A nanobody against the UPF0235 protein DRP63_05390

The surface our nanobody covers joins the target's extended amino terminus to a helix near its other end, offering exposed backbone, a hydrophobic patch and several charged side chains. The protein comes from a Planctomycetota bacterium. All structures and changes in binding here come from computer prediction, with nothing measured at the bench.

The target: MVEIERTSDGAAIVPLLVRAGSRKTRVVGEKNGRLLVEVREKAEGERANNALIRLLAKTFRLPEDGVRIVNGLHSKRKRVLIRLAPTSVAEMLTDLIGQRE

The starting nanobody: QVQLVESGGGLVRPGGSLRLSCAASGSKFRFYSMGWYRQAPGKQRELVARIFGVVVTFYADSVKGRFTISRDNAKNAVYLQMNSLKPEDTAVYYCNAEQRGGGWVSYWGQGTQVTVSS

The two are predicted to dock like this:
Amino acid sequence: MVEIERTSDGAAIVPLLVRAGSRKTRVVGEKNGRLLVEVREKAEGERANNALIRLLAKTFRLPEDGVRIVNGLHSKRKRVLIRLAPTSVAEMLTDLIGQRE
Amino acid sequence: QVQLVESGGGLVRPGGSLRLSCAASGSKFRFYSMGWYRQAPGKQRELVARIFGVVVTFYADSVKGRFTISRDNAKNAVYLQMNSLKPEDTAVYYCNAEQRGGGWVSYWGQGTQVTVSS
Repeated sequence: MVEIERTSDGAAIVPLLVRAGSRKTRVVGEKNGRLLVEVREKAEGERANNALIRLLAKTFRLPEDGVRIVNGLHSKRKRVLIRLAPTSVAEMLTDLIGQRE
Repeated sequence: QVQLVESGGGLVRPGGSLRLSCAASGSKFRFYSMGWYRQAPGKQRELVARIFGVVVTFYADSVKGRFTISRDNAKNAVYLQMNSLKPEDTAVYYCNAEQRGGGWVSYWGQGTQVTVSS
């Protein structure tokens, strides 16, 4: 289960697992309680992180400053702030990664 | 149409546990987002926990770590496991179902009373 958390300011925190250097840049699904995301960029400098921010901003229809990595800048396991209400983020993610069947 | 029936409420001492159940009627239960809300006397109804499909959950800050929402699509049921109960958890608890693709339809149960008192 991907548990969406809430900041004191009302934004959403999403636990991520990031695969860098993948064939596609996309939101994949759920793995081990995290949102699995793939990016084409390698895990070098800030390339993968910037690609991740652009992907998530596009996904949630936000400007890039509405998405921020709050934990795990140098880790495949990240916590990312999305500047939307947690229930809105949860609904959008559910639509994106679907229900089984 | 979906009908929701809550059960499992009662009187419990602080620190105790209860498990709420919500039985849902109708087909396509697995496509609903399911949630638990509560309303204490003189207060507005508030979201407690919600399960979106099968993989995404959200909890109110006041219950995080103490309450667990789950669902069983084979039984058309949703549950709320409530641990470490406090007097401020005293409220009527409501089951809710929402289907977004069907014109944003929302269904509510009649509620079940939870009272946490010495």

Numbering runs sequentially along each chain, without an antibody scheme. The nanobody's CDR2 pairs backbones with target Val2 and Ile4, while CDR3 meets the helix. Replacements are always in the nanobody, and each variant is compared with the reference, the best design so far.

We begin with Phe31→Ser/Val56→Ile. Phe31, in CDR1, has no steady contact, while Val56, in CDR2, rests on target Ile4 and Ala90. The variant is a far better predicted binder and becomes the reference. Ile56 additionally reaches target Leu93 and Thr94, whereas Ser31 makes no lasting contact. The extra carbon probably fills the hydrophobic patch, though serine may contribute indirectly.

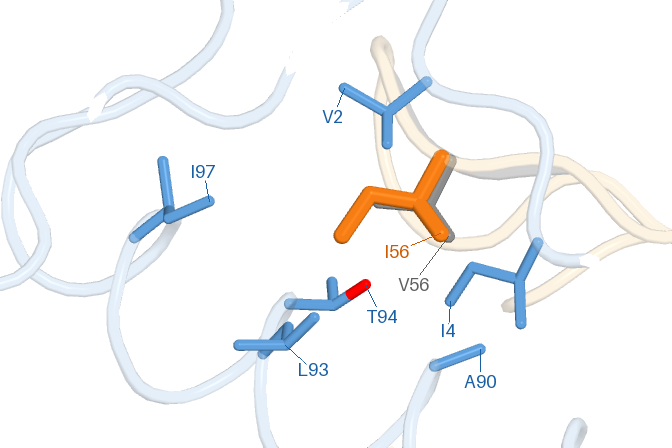
Val56→Ile near target Ile4, Ala90, Leu93 and Thr94, with the old side chain gray, the new orange and the target blue. The close-ups each come from a single predicted structure, whose polar contacts are dashed; the discussion ignores those that don't recur across predictions.

Next comes Val54→Ile/Ile56→Leu, where CDR2's Val54 only grazes target Met1 and Glu101, and Ile56 occupies that patch. This is a poorer predicted binder. Ile54 still skims Met1, and Leu56 trades target Ala90 for Val2, suggesting that the position of the branch matters.

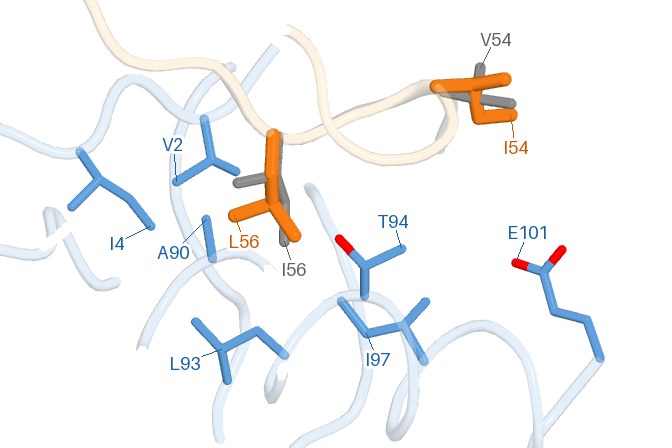
Ile56→Leu and Val54→Ile with target Val2, Ile4, Ala90 and Glu101.

Gly53→Leu adds a side chain where CDR2 brushes target Thr94. The result is a far poorer predicted binder. Leucine does pack against Thr94, but the loop may need glycine's small size or unusual backbone angles.

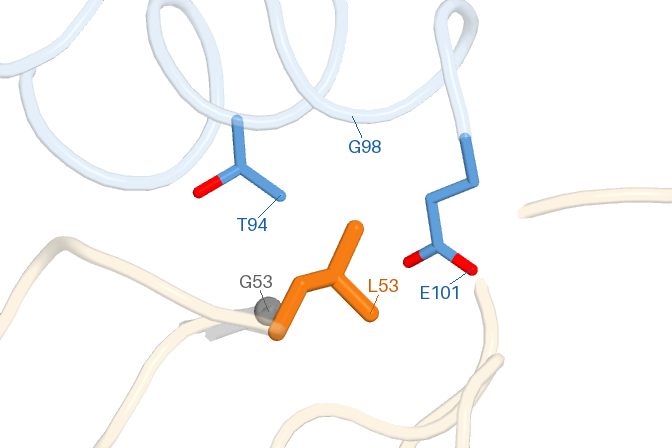
Gly53→Leu beside target Thr94, Gly98 and Glu101.

In Phe58→Ala/Arg100→Trp, the outgoing CDR2 phenylalanine lies against target Arg6 and Pro86, and the CDR3 arginine currently against Thr94. We get a far poorer predicted binder, with no reliable docking. Alanine plausibly leaves a gap, though tryptophan's bulk could also be responsible.

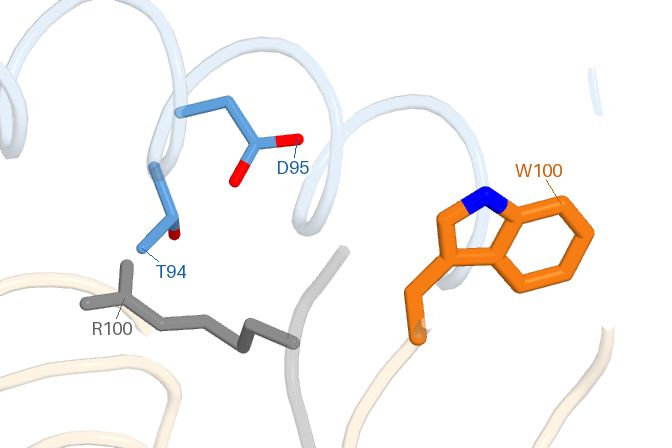
Arg100→Trp, overlaid on the reference pose, near target Thr94 and Asp95.

Val54→Tyr/Phe58→Trp enlarges both the valine skirting target Met1 and the ring on Arg6 and Pro86. It makes a poorer predicted binder. Tyr54 leans on target Gln99 and hydrogen-bonds to it through the backbone, but Trp58 loses Arg6, perhaps because the larger ring fits awkwardly.

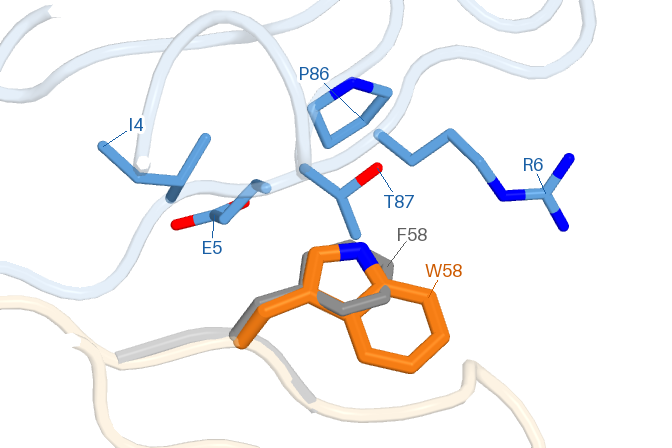
Phe58→Trp with target Arg6, Pro86 and Thr87.

Now take Thr57→Asn/Arg100→Leu. Thr57 touches target Met1 and pairs backbones with Val2 and Ile4, while Arg100 meets Thr94. A poorer predicted binder results. Those contacts all survive, and framework Lys64 even gains a salt bridge to target Glu3, so contacts do not explain it. Threonine's greater preference for strands might.

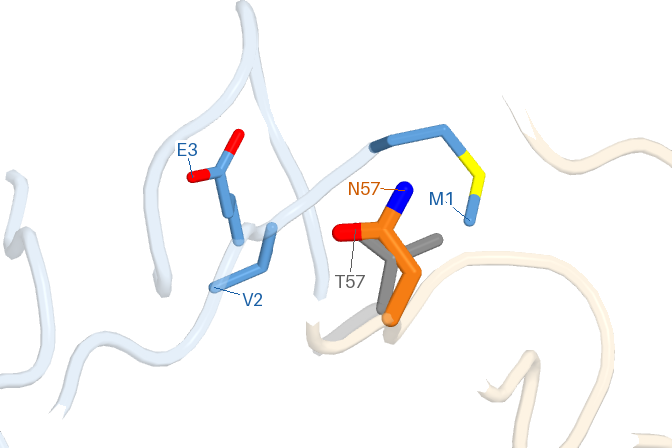
Thr57→Asn alongside target Met1, Val2 and Glu3.

Phe52→Tyr/Ile56→Val alters the CDR2 ring lying across target Thr87, Ala90, Glu91 and Thr94, together with the isoleucine in the patch. This one is a far poorer predicted binder, lacking any dependable pose. Valine docked well enough at the start, so suspicion falls on tyrosine's hydroxyl, which may find no room.

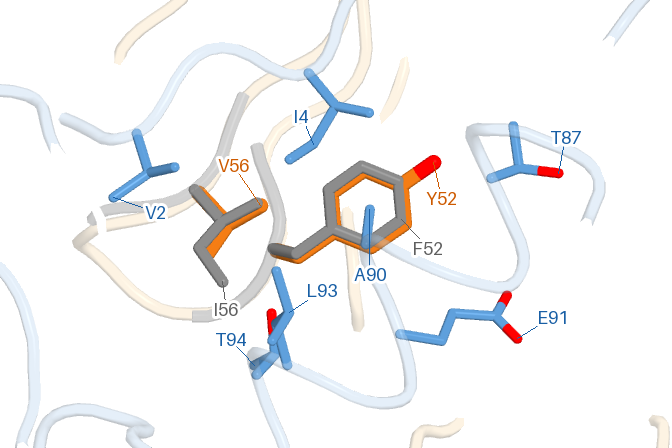
Ile56→Val and Phe52→Tyr among target Ile4, Thr87, Ala90 and Glu91.

Phe52→Val/Ile56→Leu revisits the same two helix-facing residues. Again we have a far poorer predicted binder whose placement is uncertain. Leu56 docked in an earlier variant, so losing the broad ring is the likelier cause.

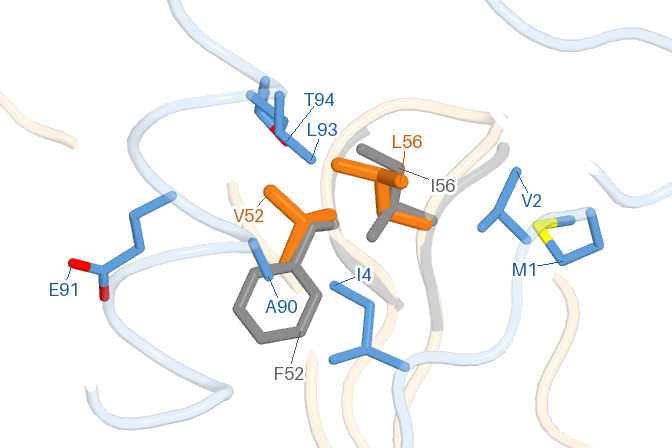
Ile56→Leu and Phe52→Val among target Ile4, Ala90, Glu91 and Thr94.

Val54→Asn changes only the valine that skims target Met1 and Glu101. It yields a better predicted binder, our new reference. The backbone of Asn54 hydrogen-bonds to target Gln99, while the nanobody's Arg100 leaves Thr94. Tyr54 made that bond too, so asparagine's advantage may lie in being small, polar and comfortable in turns.

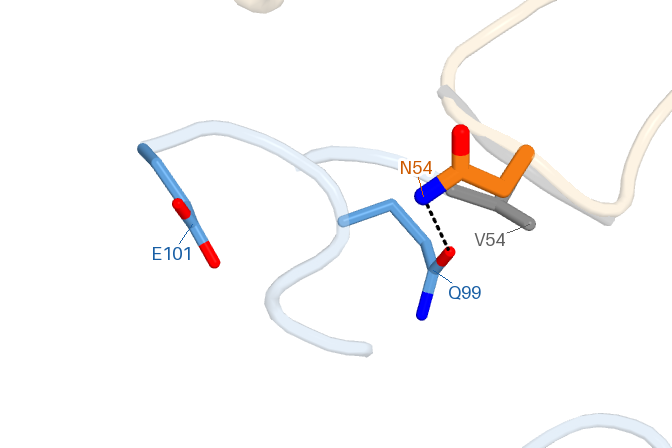
Val54→Asn near target Gln99 and Glu101.

With Asn54→Glu/Phe58→Glu, acids replace the partner of target Gln99 and the ring on Arg6 and Pro86. The pair gives a far poorer predicted binder. Glu58 forms a salt bridge with target Arg6 and a hydrogen bond with Thr87, but the Pro86 packing and Gln99 bond disappear. The new polar contacts apparently cannot compensate.

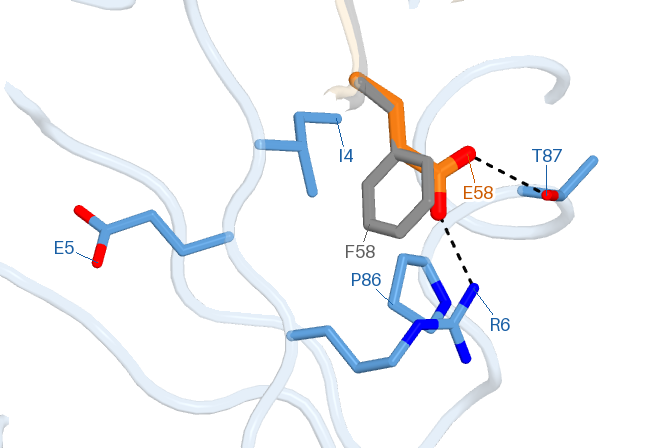
Phe58→Glu with target Arg6, Pro86 and Thr87.

Ile51→Thr/Phe58→Ile involves CDR2's contact with target Met1 and, again, the ring on Arg6 and Pro86. Here the variant is a poorer predicted binder. Thr51 scarcely reaches Met1, and Ile58 keeps Pro86 while exchanging Arg6 for Thr87. Either loss could account for it.

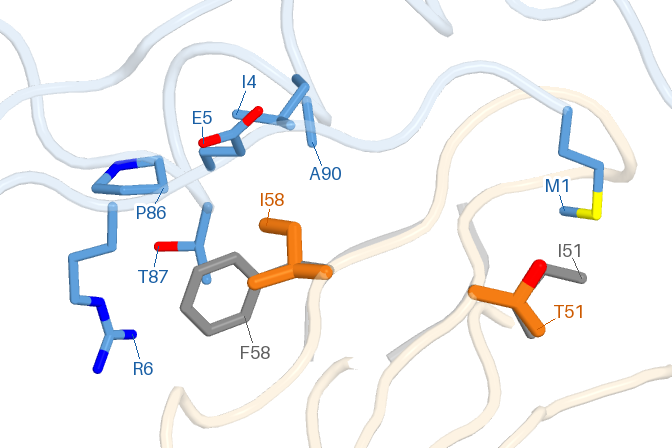
Phe58→Ile and Ile51→Thr with target Met1, Arg6, Pro86 and Thr87.

In Ser31→Thr/Gly53→Asn, the serine lightly touches the target's Arg100 and Glu101, and the glycine its Thr94 and Gln99. Out comes a far poorer predicted binder. Thr31 holds no steady contact, and Asn53 presses on Thr94 as leucine did, again suggesting that a side chain is unwelcome there.

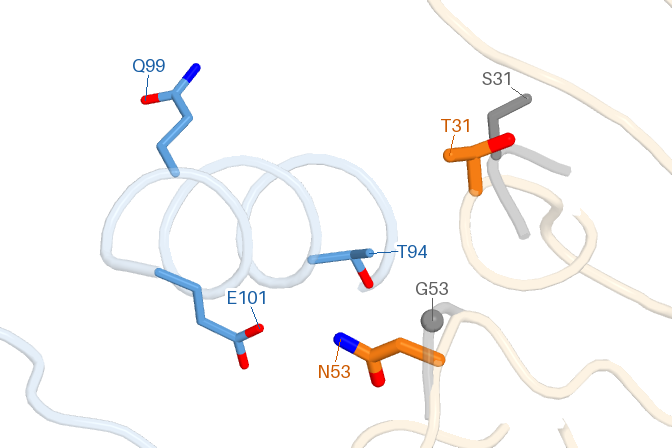
Gly53→Asn and Ser31→Thr near target Thr94, Gln99 and Glu101.

Gly53→Glu/Ile56→Glu puts charges at the glycine beside target Thr94 and the isoleucine on Ile4, Ala90 and Leu93. It is a far poorer predicted binder, with no trustworthy pose. Burying a carboxylate in a hydrophobic patch is probably costly, on top of losing glycine.

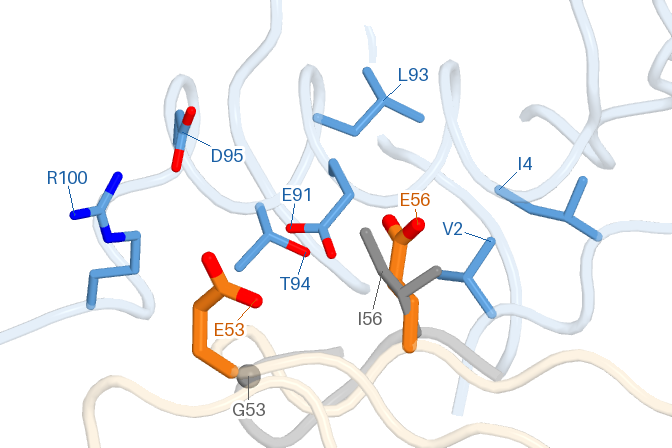
Ile56→Glu and Gly53→Glu, overlaid on the reference pose, near target Ile4, Leu93 and Thr94.

Turn to CDR3 and Arg100→Pro/Trp104→His. The arginine now lies on target Glu91 and forms a salt bridge with Asp95, while the tryptophan grazes Glu91. The variant is about as good a predicted binder as the reference, which stays. Pro100 meets the target's own Arg100, and His104 has no stable partner, so the salt bridge seems dispensable.

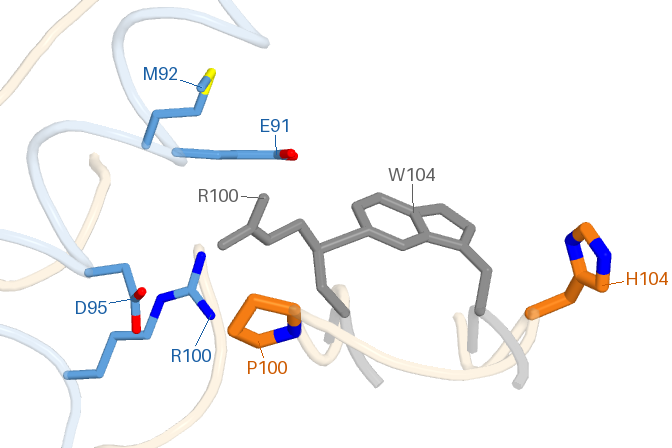
Arg100→Pro and Trp104→His near target Glu91, Asp95 and Arg100.

Phe58→Tyr/Tyr59→Thr changes neighboring CDR2 rings, one on target Arg6 and Pro86, the other on Glu3. This produces a far poorer predicted binder that cannot be placed with confidence. The added hydroxyl or the lost cover over Glu3 could be at fault.

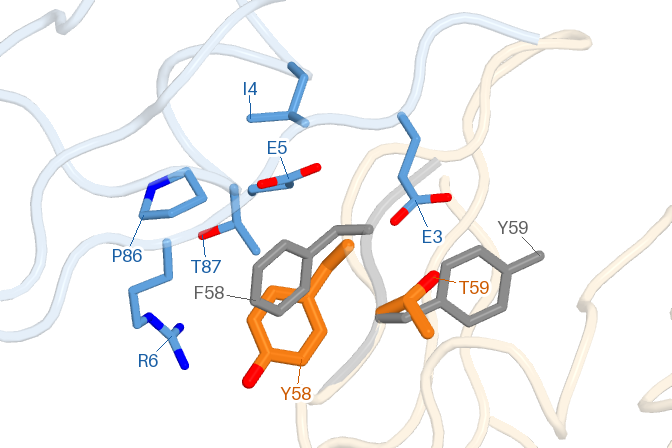
Phe58→Tyr and Tyr59→Thr, overlaid on the reference pose, with target Glu3, Arg6 and Pro86.

Consider Phe58→Ile/Trp104→Arg, replacing the ring on target Arg6 and Pro86 and the one brushing Glu91. We obtain a better predicted binder and adopt it as the reference. Ile58 touches target Arg6, Pro86 and Thr87, Arg104 forms a salt bridge with Glu91, and Lys64 gains one with Glu3. Hydrophobic packing plus complementary charge probably helps, though the shares are unknown. In hindsight, Thr51 may have been Ile58's handicap earlier.

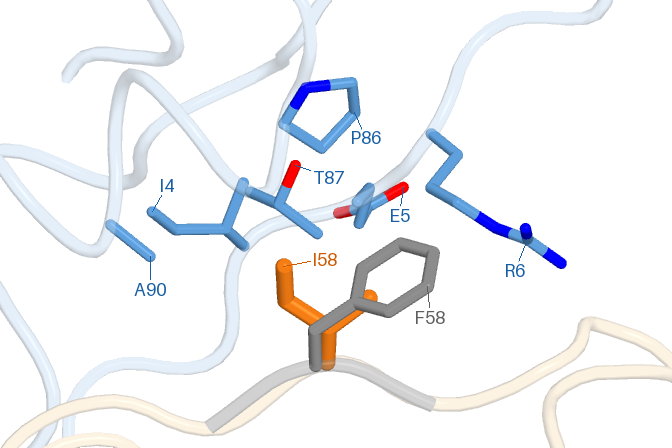
Phe58→Ile with target Arg6, Pro86 and Thr87.

Thr57→Trp/Arg100→Tyr exchanges the threonine paired with the target's amino terminus and the arginine on Glu91 and Asp95. That makes a poorer predicted binder. Trp57 keeps the pairing and adds target Glu3, while Tyr100 meets target Glu91 and Arg100. However, the salt bridges to Asp95 and from Arg104 to Glu91 both vanish, which may outweigh the added packing.

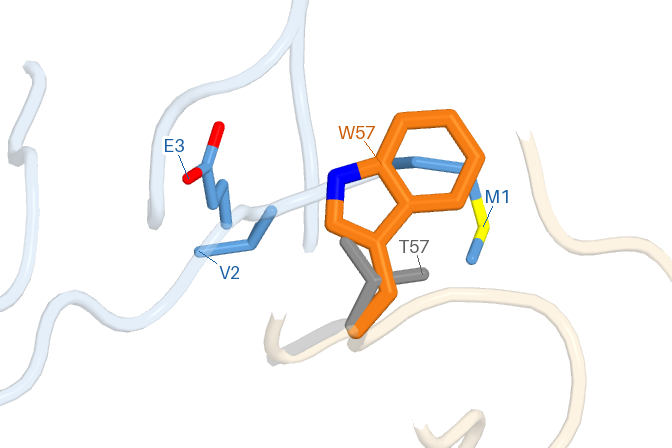
Thr57→Trp alongside target Met1, Val2 and Glu3.

Arg100→His/Gly101→Leu changes that same partner of target Glu91 and Asp95, plus a CDR3 glycine without steady contacts. The variant is a better predicted binder and becomes the reference. His100 stays on Glu91 and hydrogen-bonds to Asp95, while Leu101 finds no lasting partner. Histidine may fit more neatly or leucine may stiffen the loop, but the contacts leave this unresolved.

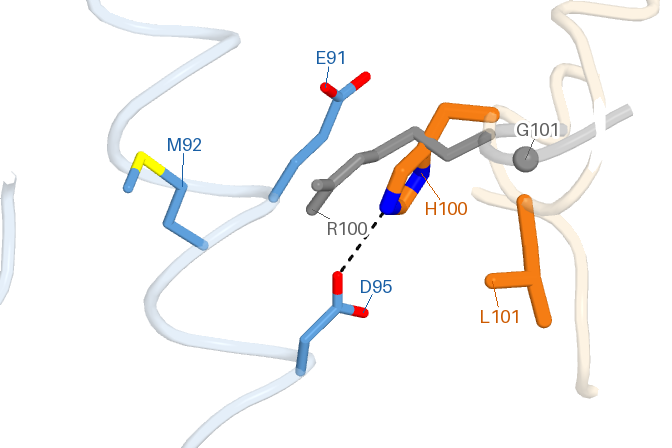
Arg100→His and Gly101→Leu near target Glu91, Met92 and Asp95.

This design is the best overall, and a far better predicted binder than the start, with a confidently modelled interface. It carries Phe31→Ser/Val54→Asn/Val56→Ile/Phe58→Ile/Arg100→His/Gly101→Leu/Trp104→Arg.

Its sequence: QVQLVESGGGLVRPGGSLRLSCAASGSKFRSYSMGWYRQAPGKQRELVARIFGNVITIYADSVKGRFTISRDNAKNAVYLQMNSLKPEDTAVYYCNAEQHLGGRVSYWGQGTQVTVSS

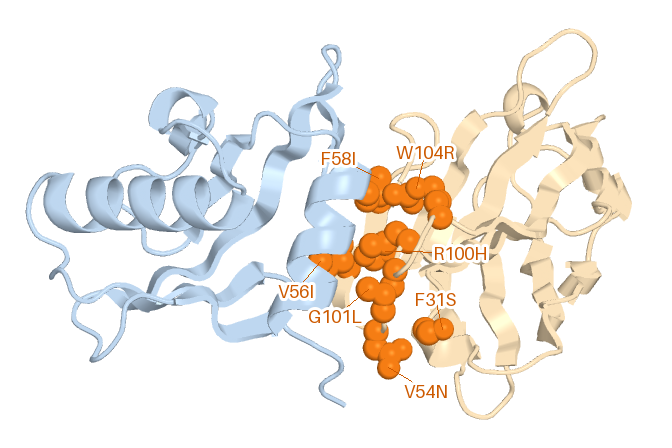
The final complex, with the target pale blue, the nanobody pale orange and changed side chains as orange spheres.

So what does this target want? The predictions favor a CDR2 that pairs with the backbone of target Val2 and Ile4 through Val55 and Thr57, flanked by hydrophobic side chains: Ile51 on target Met1, Phe52 across the helix, Ile56 on Ile4, Ala90 and Leu93, and isoleucine or phenylalanine at 58 on Arg6 and Pro86. Tyr59 covers target Glu3, and the loop does best with glycine at 53 and asparagine at 54.

Around that core, they favor partners for the target's acids: Lys64 for Glu3 and Glu5, Arg104 for Glu91, and His100 for Asp95, although position 100 allows some variety. They argue against side chains at nanobody position 53, acids at 56 or 58, and changing the ring at 52. Most of these lessons rest on paired replacements, so they remain inferences about predicted binding.